Designing an Antibody Fv against a Big-1 Domain

The target is a Big-1 domain-containing protein from Polyangium.

Target sequence: MRSFLVYTLGFCLIPLAACSSGEVACTLIATVSVTVEVVDGTGAPVTDADLTYTVNGGPSKPCEQVFENSYDCGTEEAGDFVITANRDASTKTASVTVTADECHVIGQTLTMTID

Starting antibody Fv, heavy and light chains, each numbered straight through: VH: EVQLQESGPSLVKPSQTLSLTCSVTGDSITSGMWSWIRKFPGNKLEYMGYINLSGRKNYHPSLKSRISITRDTSKNQHYLQLSSVTTEDTATYYCANVGLGYWGEGTLVTVSA VL: DIVLTQSPATLSVTPGDSVSLSCRASQSVERYLHWYQQKSHESPRLLIKYASRLHSGIPSRFSGSGSGTDFTLSINSVETEDFGMYFCQQLIHPLATFGGGTKLEIK

Everything I say about structure and binding here is computed from models, and none of it has been tested at the bench.

1. The first variant is heavy M33→L/K57→T/N58→Y. In the starting design, heavy M33 packs against target T27 and L28, heavy K57 has no steady contact, and heavy N58 only grazes target A25. Adding these three mutations to the binder should make binding tighter, by prediction, so they enter the working design. Heavy L33 now sits on target C26 and L28, T57 makes little contact, and Y58 lies against target E23 and A25. The larger aromatic surface of Y58 may help, but the three changes arrive together and can't be separated.

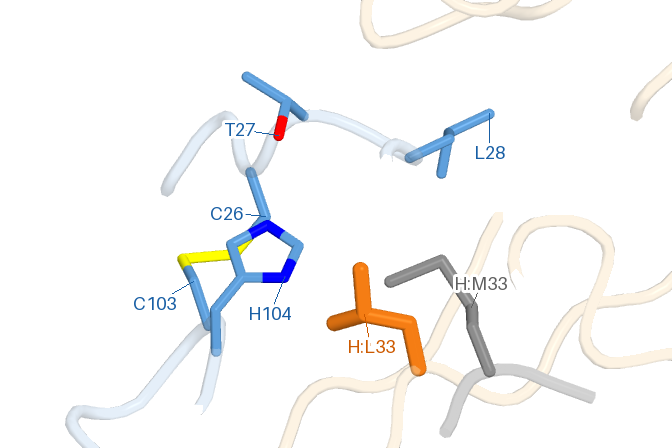
Close-up of heavy M33→L, with the old side chain in gray, the new one in orange, and target residues C26, T27, L28, C103 and H104 in blue. The close-ups each come from a single predicted structure, whose polar contacts are dashed; the discussion ignores those that don't recur across predictions.

2. Next comes heavy Y50→M/Y59→K/L100→V. Heavy Y50 hydrogen-bonds to the backbone of target V24 and C26 and packs on C26 and L28. Heavy Y59 has no steady contact, and heavy L100 packs on target A30 and T75. Heavy Y50→M/Y59→K/L100→V is predicted to weaken binding, so the working design stays put. M50 keeps only C26, K59 still touches nothing steadily, and V100 keeps only T75. A likely factor is that methionine can't replace tyrosine's hydrogen bonds.

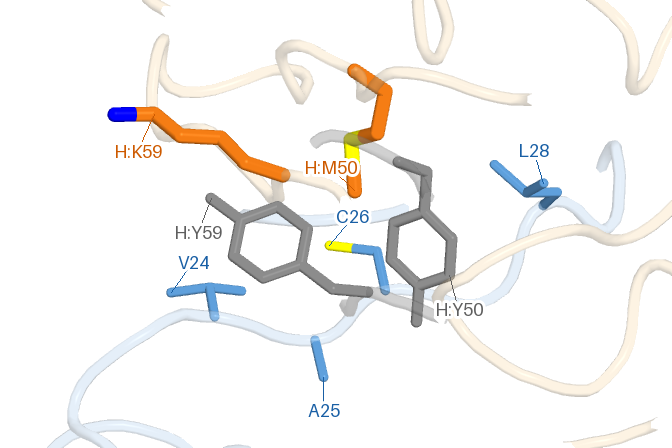
Close-up of heavy Y50→M and Y59→K, with target residues V24, A25, C26 and L28.

3. Now a single light-chain mutation, light H93→S. The histidine comes only marginally close to target L28. Binding-wise, the light H93→S variant is predicted to be improved, and it becomes the working design. S93 is just as marginal to L28 as the histidine was. Elsewhere, heavy N52 picks up packing on target C26. The contacts don't really explain this gain; perhaps the smaller side chain is simply easier to accommodate.

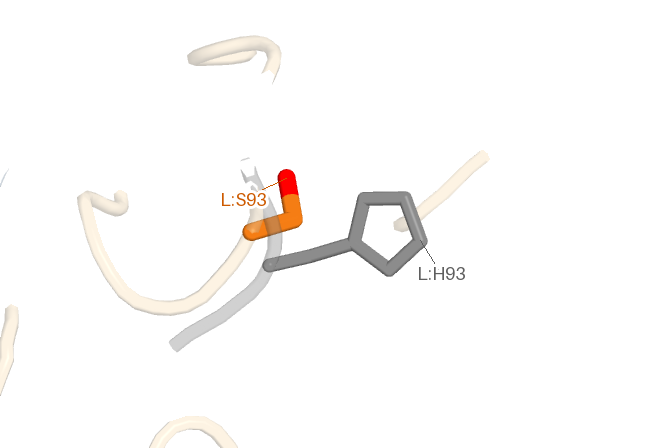
Close-up of light H93→S, with no target residue close enough to be drawn.

4. This variant is heavy S54→K/V98→K/G101→W. Heavy S54 hydrogen-bonds to target E102, heavy V98 packs on target L28, and heavy G101 has no steady contact. In the models, variant heavy S54→K/V98→K/G101→W behaves as a badly compromised binder, and we don't carry it forward. K54 still packs on E102, K98 moves over to target T75 and E76, and W101 lands on A30. One plausible cost is swapping a greasy valine, well matched to L28, for a charged lysine, though the trio doesn't show which mutation matters most.

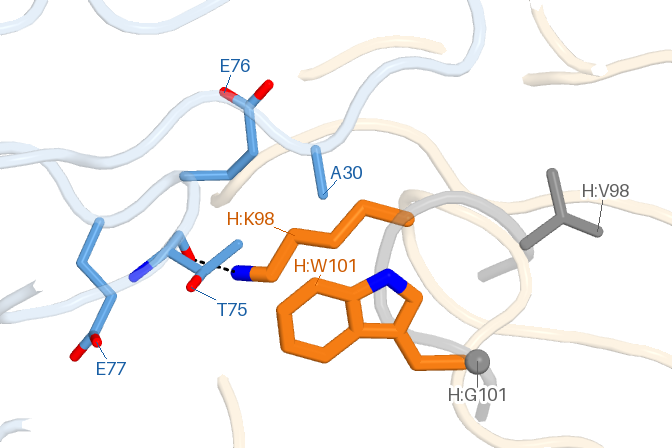
Close-up of heavy V98→K and G101→W, with the old binder laid onto the new pose and target residues A30, T75, E76 and E77.

5. Here we have heavy S31→F/L33→F/L53→I. Heavy S31 lightly touches target E76, and heavy L33 packs on C26 and L28. Heavy L53 packs on target E102 and C103 and shares a backbone-to-backbone hydrogen bond with E102. Here's my read on heavy S31→F/L33→F/L53→I: probably a loss in predicted affinity, so the working design is unchanged. Both phenylalanines gain contacts, F31 with E76, E77 and A78, and F33 with C103 and H104 as well. I53, however, is left with weak contacts and no backbone bond to E102. More aromatic surface doesn't seem to make up for that.

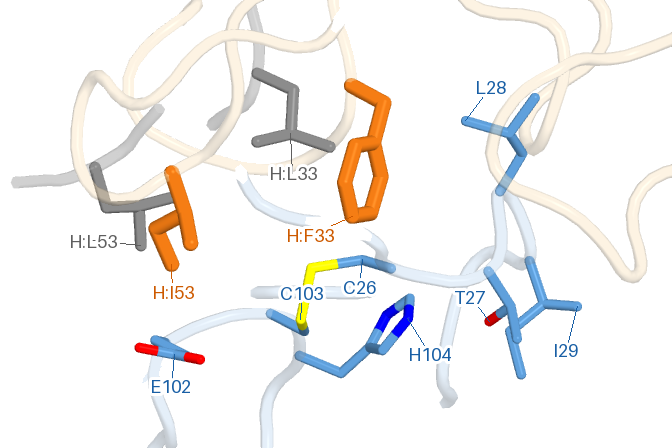
Close-up of heavy L33→F and L53→I, with target residues C26, T27, L28, I29, E102, C103 and H104.

6. Now heavy G101→W on its own. The glycine has no steady target contact. Adding heavy G101→W to the binder should make binding much weaker, by prediction, and the working design stays as it is. W101 packs on target T75, yet heavy R56 loses its salt bridge with E102, and heavy L53 loses its backbone bond to the same residue. The likely problem is bulk, a very large side chain where there was none. This mutation alone is enough for a large predicted loss, so it may account for much of what we saw in the fourth variant.

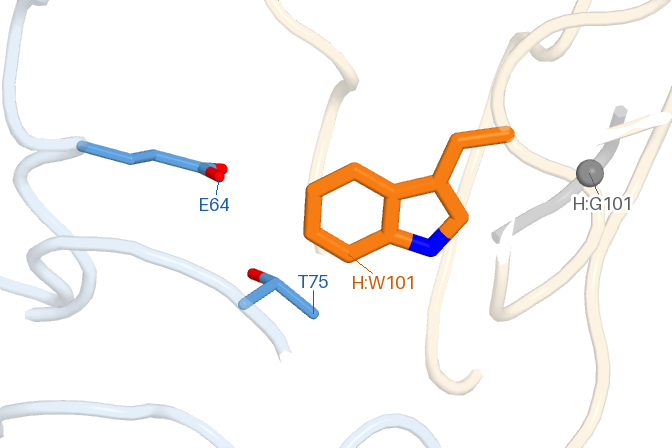
Close-up of heavy G101→W, with target residues E64 and T75.

7. Next, heavy N52→L/L100→I with light R53→Y. Heavy N52 packs on target C26 and E102, and heavy L100 packs on T75. Light R53 forms salt bridges with target E64 and D72 and packs on V66. The combination is predicted to weaken binding, so it is set aside. L52 adds V24 to its contacts and I100 shifts to E76, but light Y53 touches nothing steadily. Losing a positive charge beside two acids is the plainest suspect, though not an isolated one.

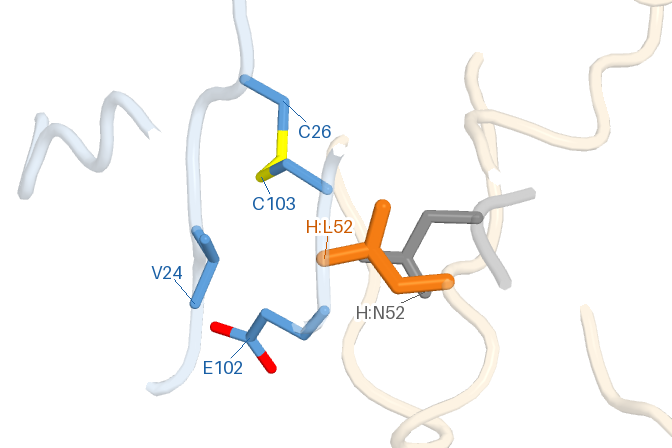
Close-up of heavy N52→L, with target residues V24, C26, E102 and C103.

8. Heavy N52→L returns, now with light Y50→M/S93→A. Heavy N52 still packs on target C26 and E102. Light Y50 packs on target I29 and hydrogen-bonds to the backbone of A30, while light S93 is marginal to L28. Binding-wise, this variant is predicted to be impaired, and the working design holds. L52 again reaches V24, C26 and E102, A93 stays marginal, and light M50 has no steady contact. Methionine can't supply tyrosine's hydrogen bond, which may be part of the cost.

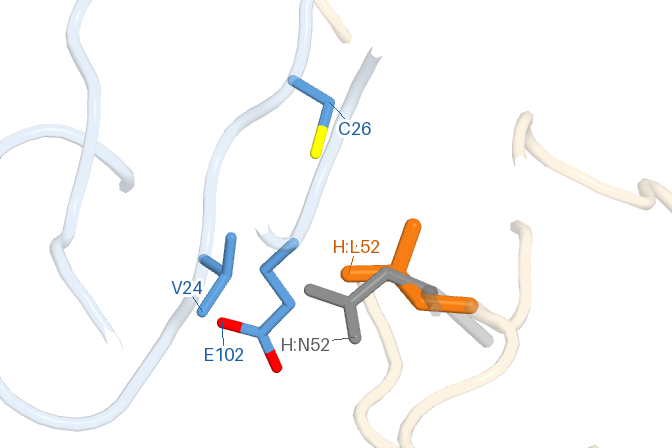
Close-up of heavy N52→L, with target residues V24, C26 and E102.

9. This one is heavy N52→Q/Y58→H with light R53→K. Heavy N52 has the same two contacts as before, heavy Y58 packs on target E23 and A25, and light R53 bridges E64 and D72 while packing on V66. In the models this variant behaves as a badly compromised binder, and it goes no further. Q52 packs on C26 and hydrogen-bonds to the backbone of E102, but H58 only brushes E23, and light K53 has no steady contact. Lysine keeps the positive charge, so charge alone doesn't seem to be enough at light 53.

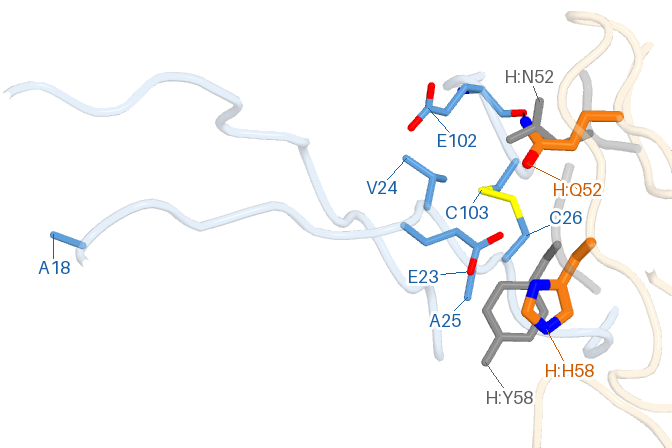
Close-up of heavy N52→Q and Y58→H, with target residues A18, E23, V24, A25, C26, E102 and C103.

10. Now heavy L33→S/R56→M with light L91→I. Heavy L33 packs on target C26 and L28. Heavy R56 hydrogen-bonds to the backbone of G22, packs on V24, and forms a salt bridge with E102. Light L91 packs on L28. Here's my read on the set: probably a gain in predicted affinity, so all three mutations join the working design. S33 barely reaches L28, and M56 packs on V24 and E102. Light I91 packs on L28 and shows backbone-to-backbone hydrogen bonds with L28 and I29. Methionine's nonpolar surface suits V24, but a salt bridge is gone, and the contacts don't tell us which mutation helps.

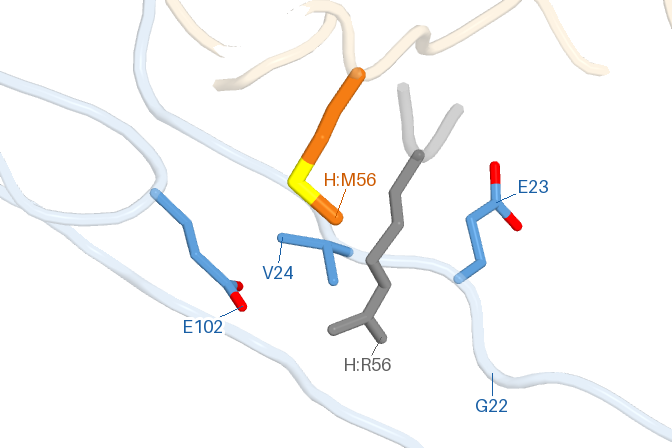
Close-up of heavy R56→M, with target residues G22, E23, V24 and E102.

11. Next is heavy L53→K with light I91→E/P94→Y. Heavy L53 now packs on target C103 and H104, light I91 has the L28 and I29 contacts just described, and light P94 packs on A25 and C26. Adding these mutations should make binding much weaker, by prediction, and the working design stays. The model can't place this variant reliably, so there are no new contacts to read. A glutamate facing greasy L28 is a poor match on chemistry alone, but that is only an inference.

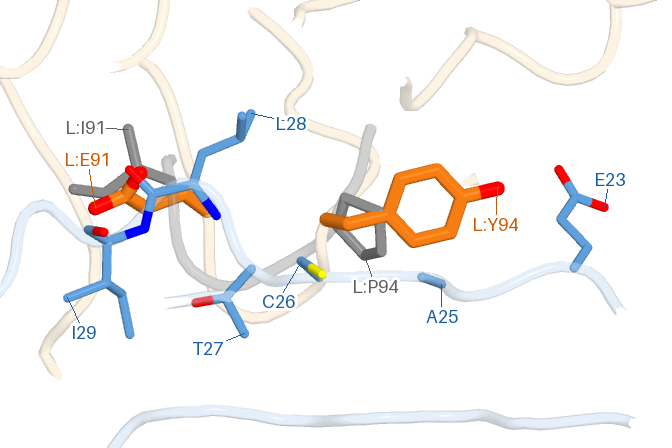
Close-up of light I91→E and P94→Y, with the variant laid onto the earlier design's pose and target residues E23, A25, C26, T27, L28 and I29.

12. Here we try heavy L100→V with light Y32→E/A96→I. Heavy L100 packs on target A30 and T75, light Y32 packs on I29, and light A96 sits at the edge of L28. The trio is predicted to weaken binding strongly, so we leave it behind. V100 keeps only T75, E32 still lies against I29, and I96 now packs on L28. Meanwhile light I91 loses its contacts with L28 and both backbone bonds. Setting a charged glutamate against nonpolar I29 is one likely cost.

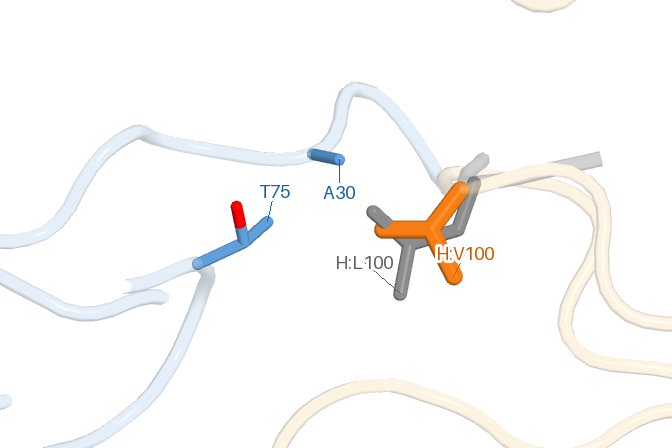
Close-up of heavy L100→V, with target residues A30 and T75.

13. A single mutation, light P94→T. The proline packs on target A25 and C26. Binding-wise, the light P94→T variant is predicted to be impaired, so proline stays. T94 packs on the same two residues, so the contacts don't explain the drop. Losing proline's rigidity is one possibility.

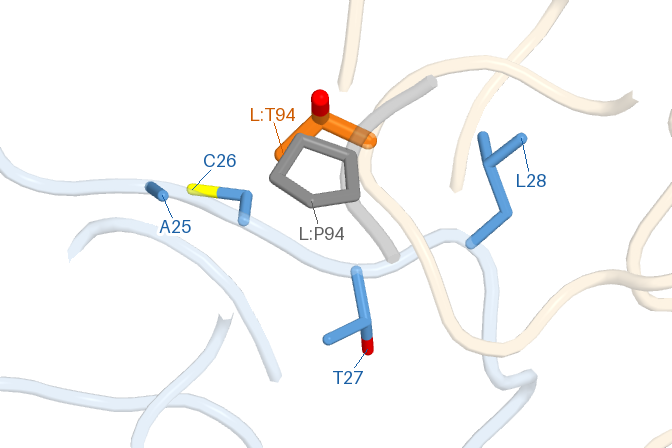
Close-up of light P94→T, with target residues A25, C26, T27 and L28.

14. Another single, light E30→A. The glutamate has no steady contact with the target. In the models, variant light E30→A behaves as a binder equivalent to the working design, which we keep unchanged. A30 has no steady contact either, which fits a position that adds little to the interface.

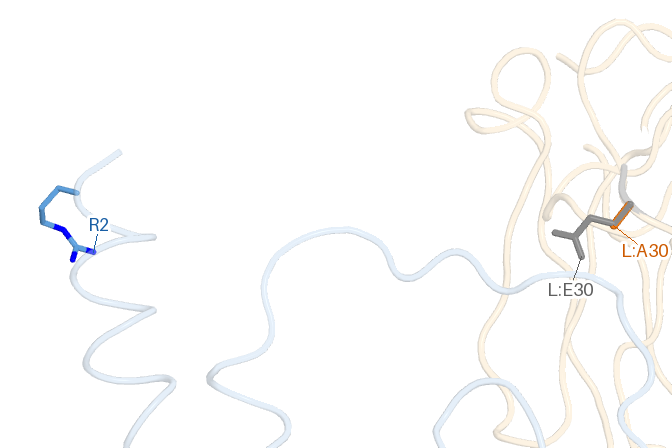
Close-up of light E30→A, with target residue R2.

15. Now heavy Y50→F. Heavy Y50 hydrogen-bonds to the backbone of target C26 and packs on C26 and L28. Here's my read on heavy Y50→F: probably a large loss in predicted affinity, so tyrosine stays. F50 keeps the packing on C26 and L28 but not the hydrogen bond, and heavy Y58 loses E23 and A25. Since the two side chains differ only by a hydroxyl, that polar group is the likely key.

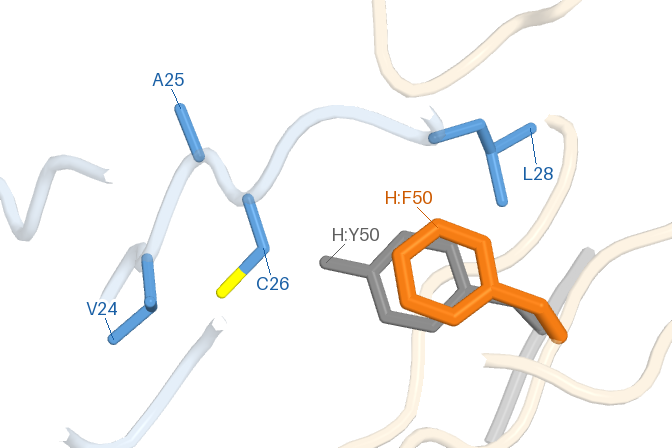
Close-up of heavy Y50→F, with target residues V24, A25, C26 and L28.

16. This variant is heavy N52→E/L53→K/G99→R. Heavy N52 hydrogen-bonds to the backbone of target E102, heavy L53 packs on C103 and H104, and heavy G99 sits lightly near L28 and A30. Adding these mutations should make binding much weaker, by prediction, and the working design stands. E52 packs on C26, K53 hydrogen-bonds to the backbone of D101, and R99 does the same with T27 and C103. Even so, heavy S54 and M56 lose their contacts with E102. An extra negative charge at heavy 52, close to E102, may be part of the trouble.

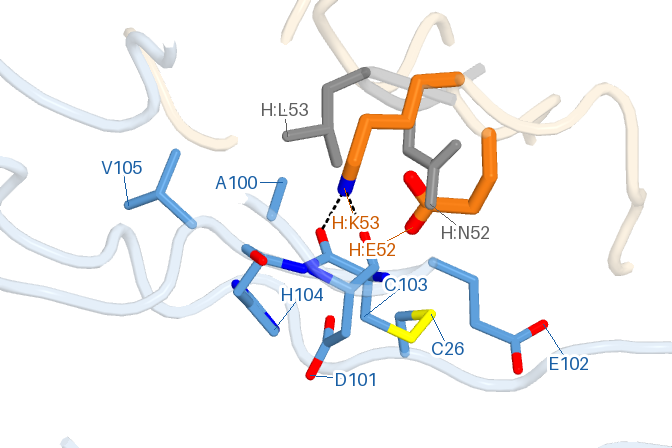
Close-up of heavy N52→E and L53→K, with target residues C26, A100, D101, E102, C103, H104 and V105.

So the best design overall is the tenth variant, predicted to be far better than the starting one. It carries heavy M33→S/R56→M/K57→T/N58→Y and light L91→I/H93→S.

Final design, heavy and light chains: VH: EVQLQESGPSLVKPSQTLSLTCSVTGDSITSGSWSWIRKFPGNKLEYMGYINLSGMTYYHPSLKSRISITRDTSKNQHYLQLSSVTTEDTATYYCANVGLGYWGEGTLVTVSA VL: DIVLTQSPATLSVTPGDSVSLSCRASQSVERYLHWYQQKSHESPRLLIKYASRLHSGIPSRFSGSGSGTDFTLSINSVETEDFGMYFCQQIISPLATFGGGTKLEIK

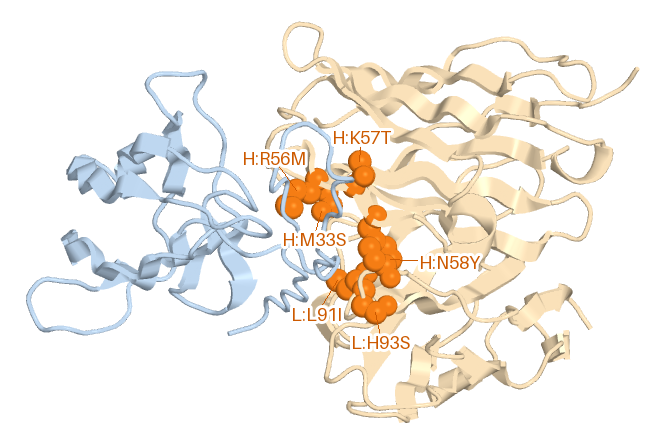
The whole final complex, with the target in pale blue, the binder in pale orange, and the side chains that differ from the start as orange spheres.

What does this target want from a binder? The predictions favor a compact, mostly nonpolar center around target C26, L28 and A30, with polar and charged contacts around it. The clearest lesson is heavy 50, which wants a tyrosine, for its hydrogen bond as well as its ring. Heavy 101 wants to stay small, because tryptophan alone is costly there. Light 94 favors proline, while light 30 looks free to vary.

The other lessons come from combined mutations, so hold them more loosely. Heavy 58 seems to suit a tyrosine against E23 and A25. Heavy 52 looks best as asparagine, since leucine, glutamine and glutamate appear only in weaker variants. Heavy 53 and 100 look best as leucine, and heavy 98 as a nonpolar side chain facing L28. Light 53 favors arginine near E64 and D72, as neither tyrosine nor lysine holds that contact. Light 32 and 50 favor tyrosine, and light 91 a nonpolar residue such as isoleucine. Heavy 33 and 56 are more forgiving, since serine and methionine both sit in the best design.

What to avoid, then, is charge facing L28 or I29, bulk at heavy 101, and any trade that gives up tyrosine's hydrogen bond at heavy 50. And new contacts alone don't promise a better binder, because several of the weaker variants gain them too.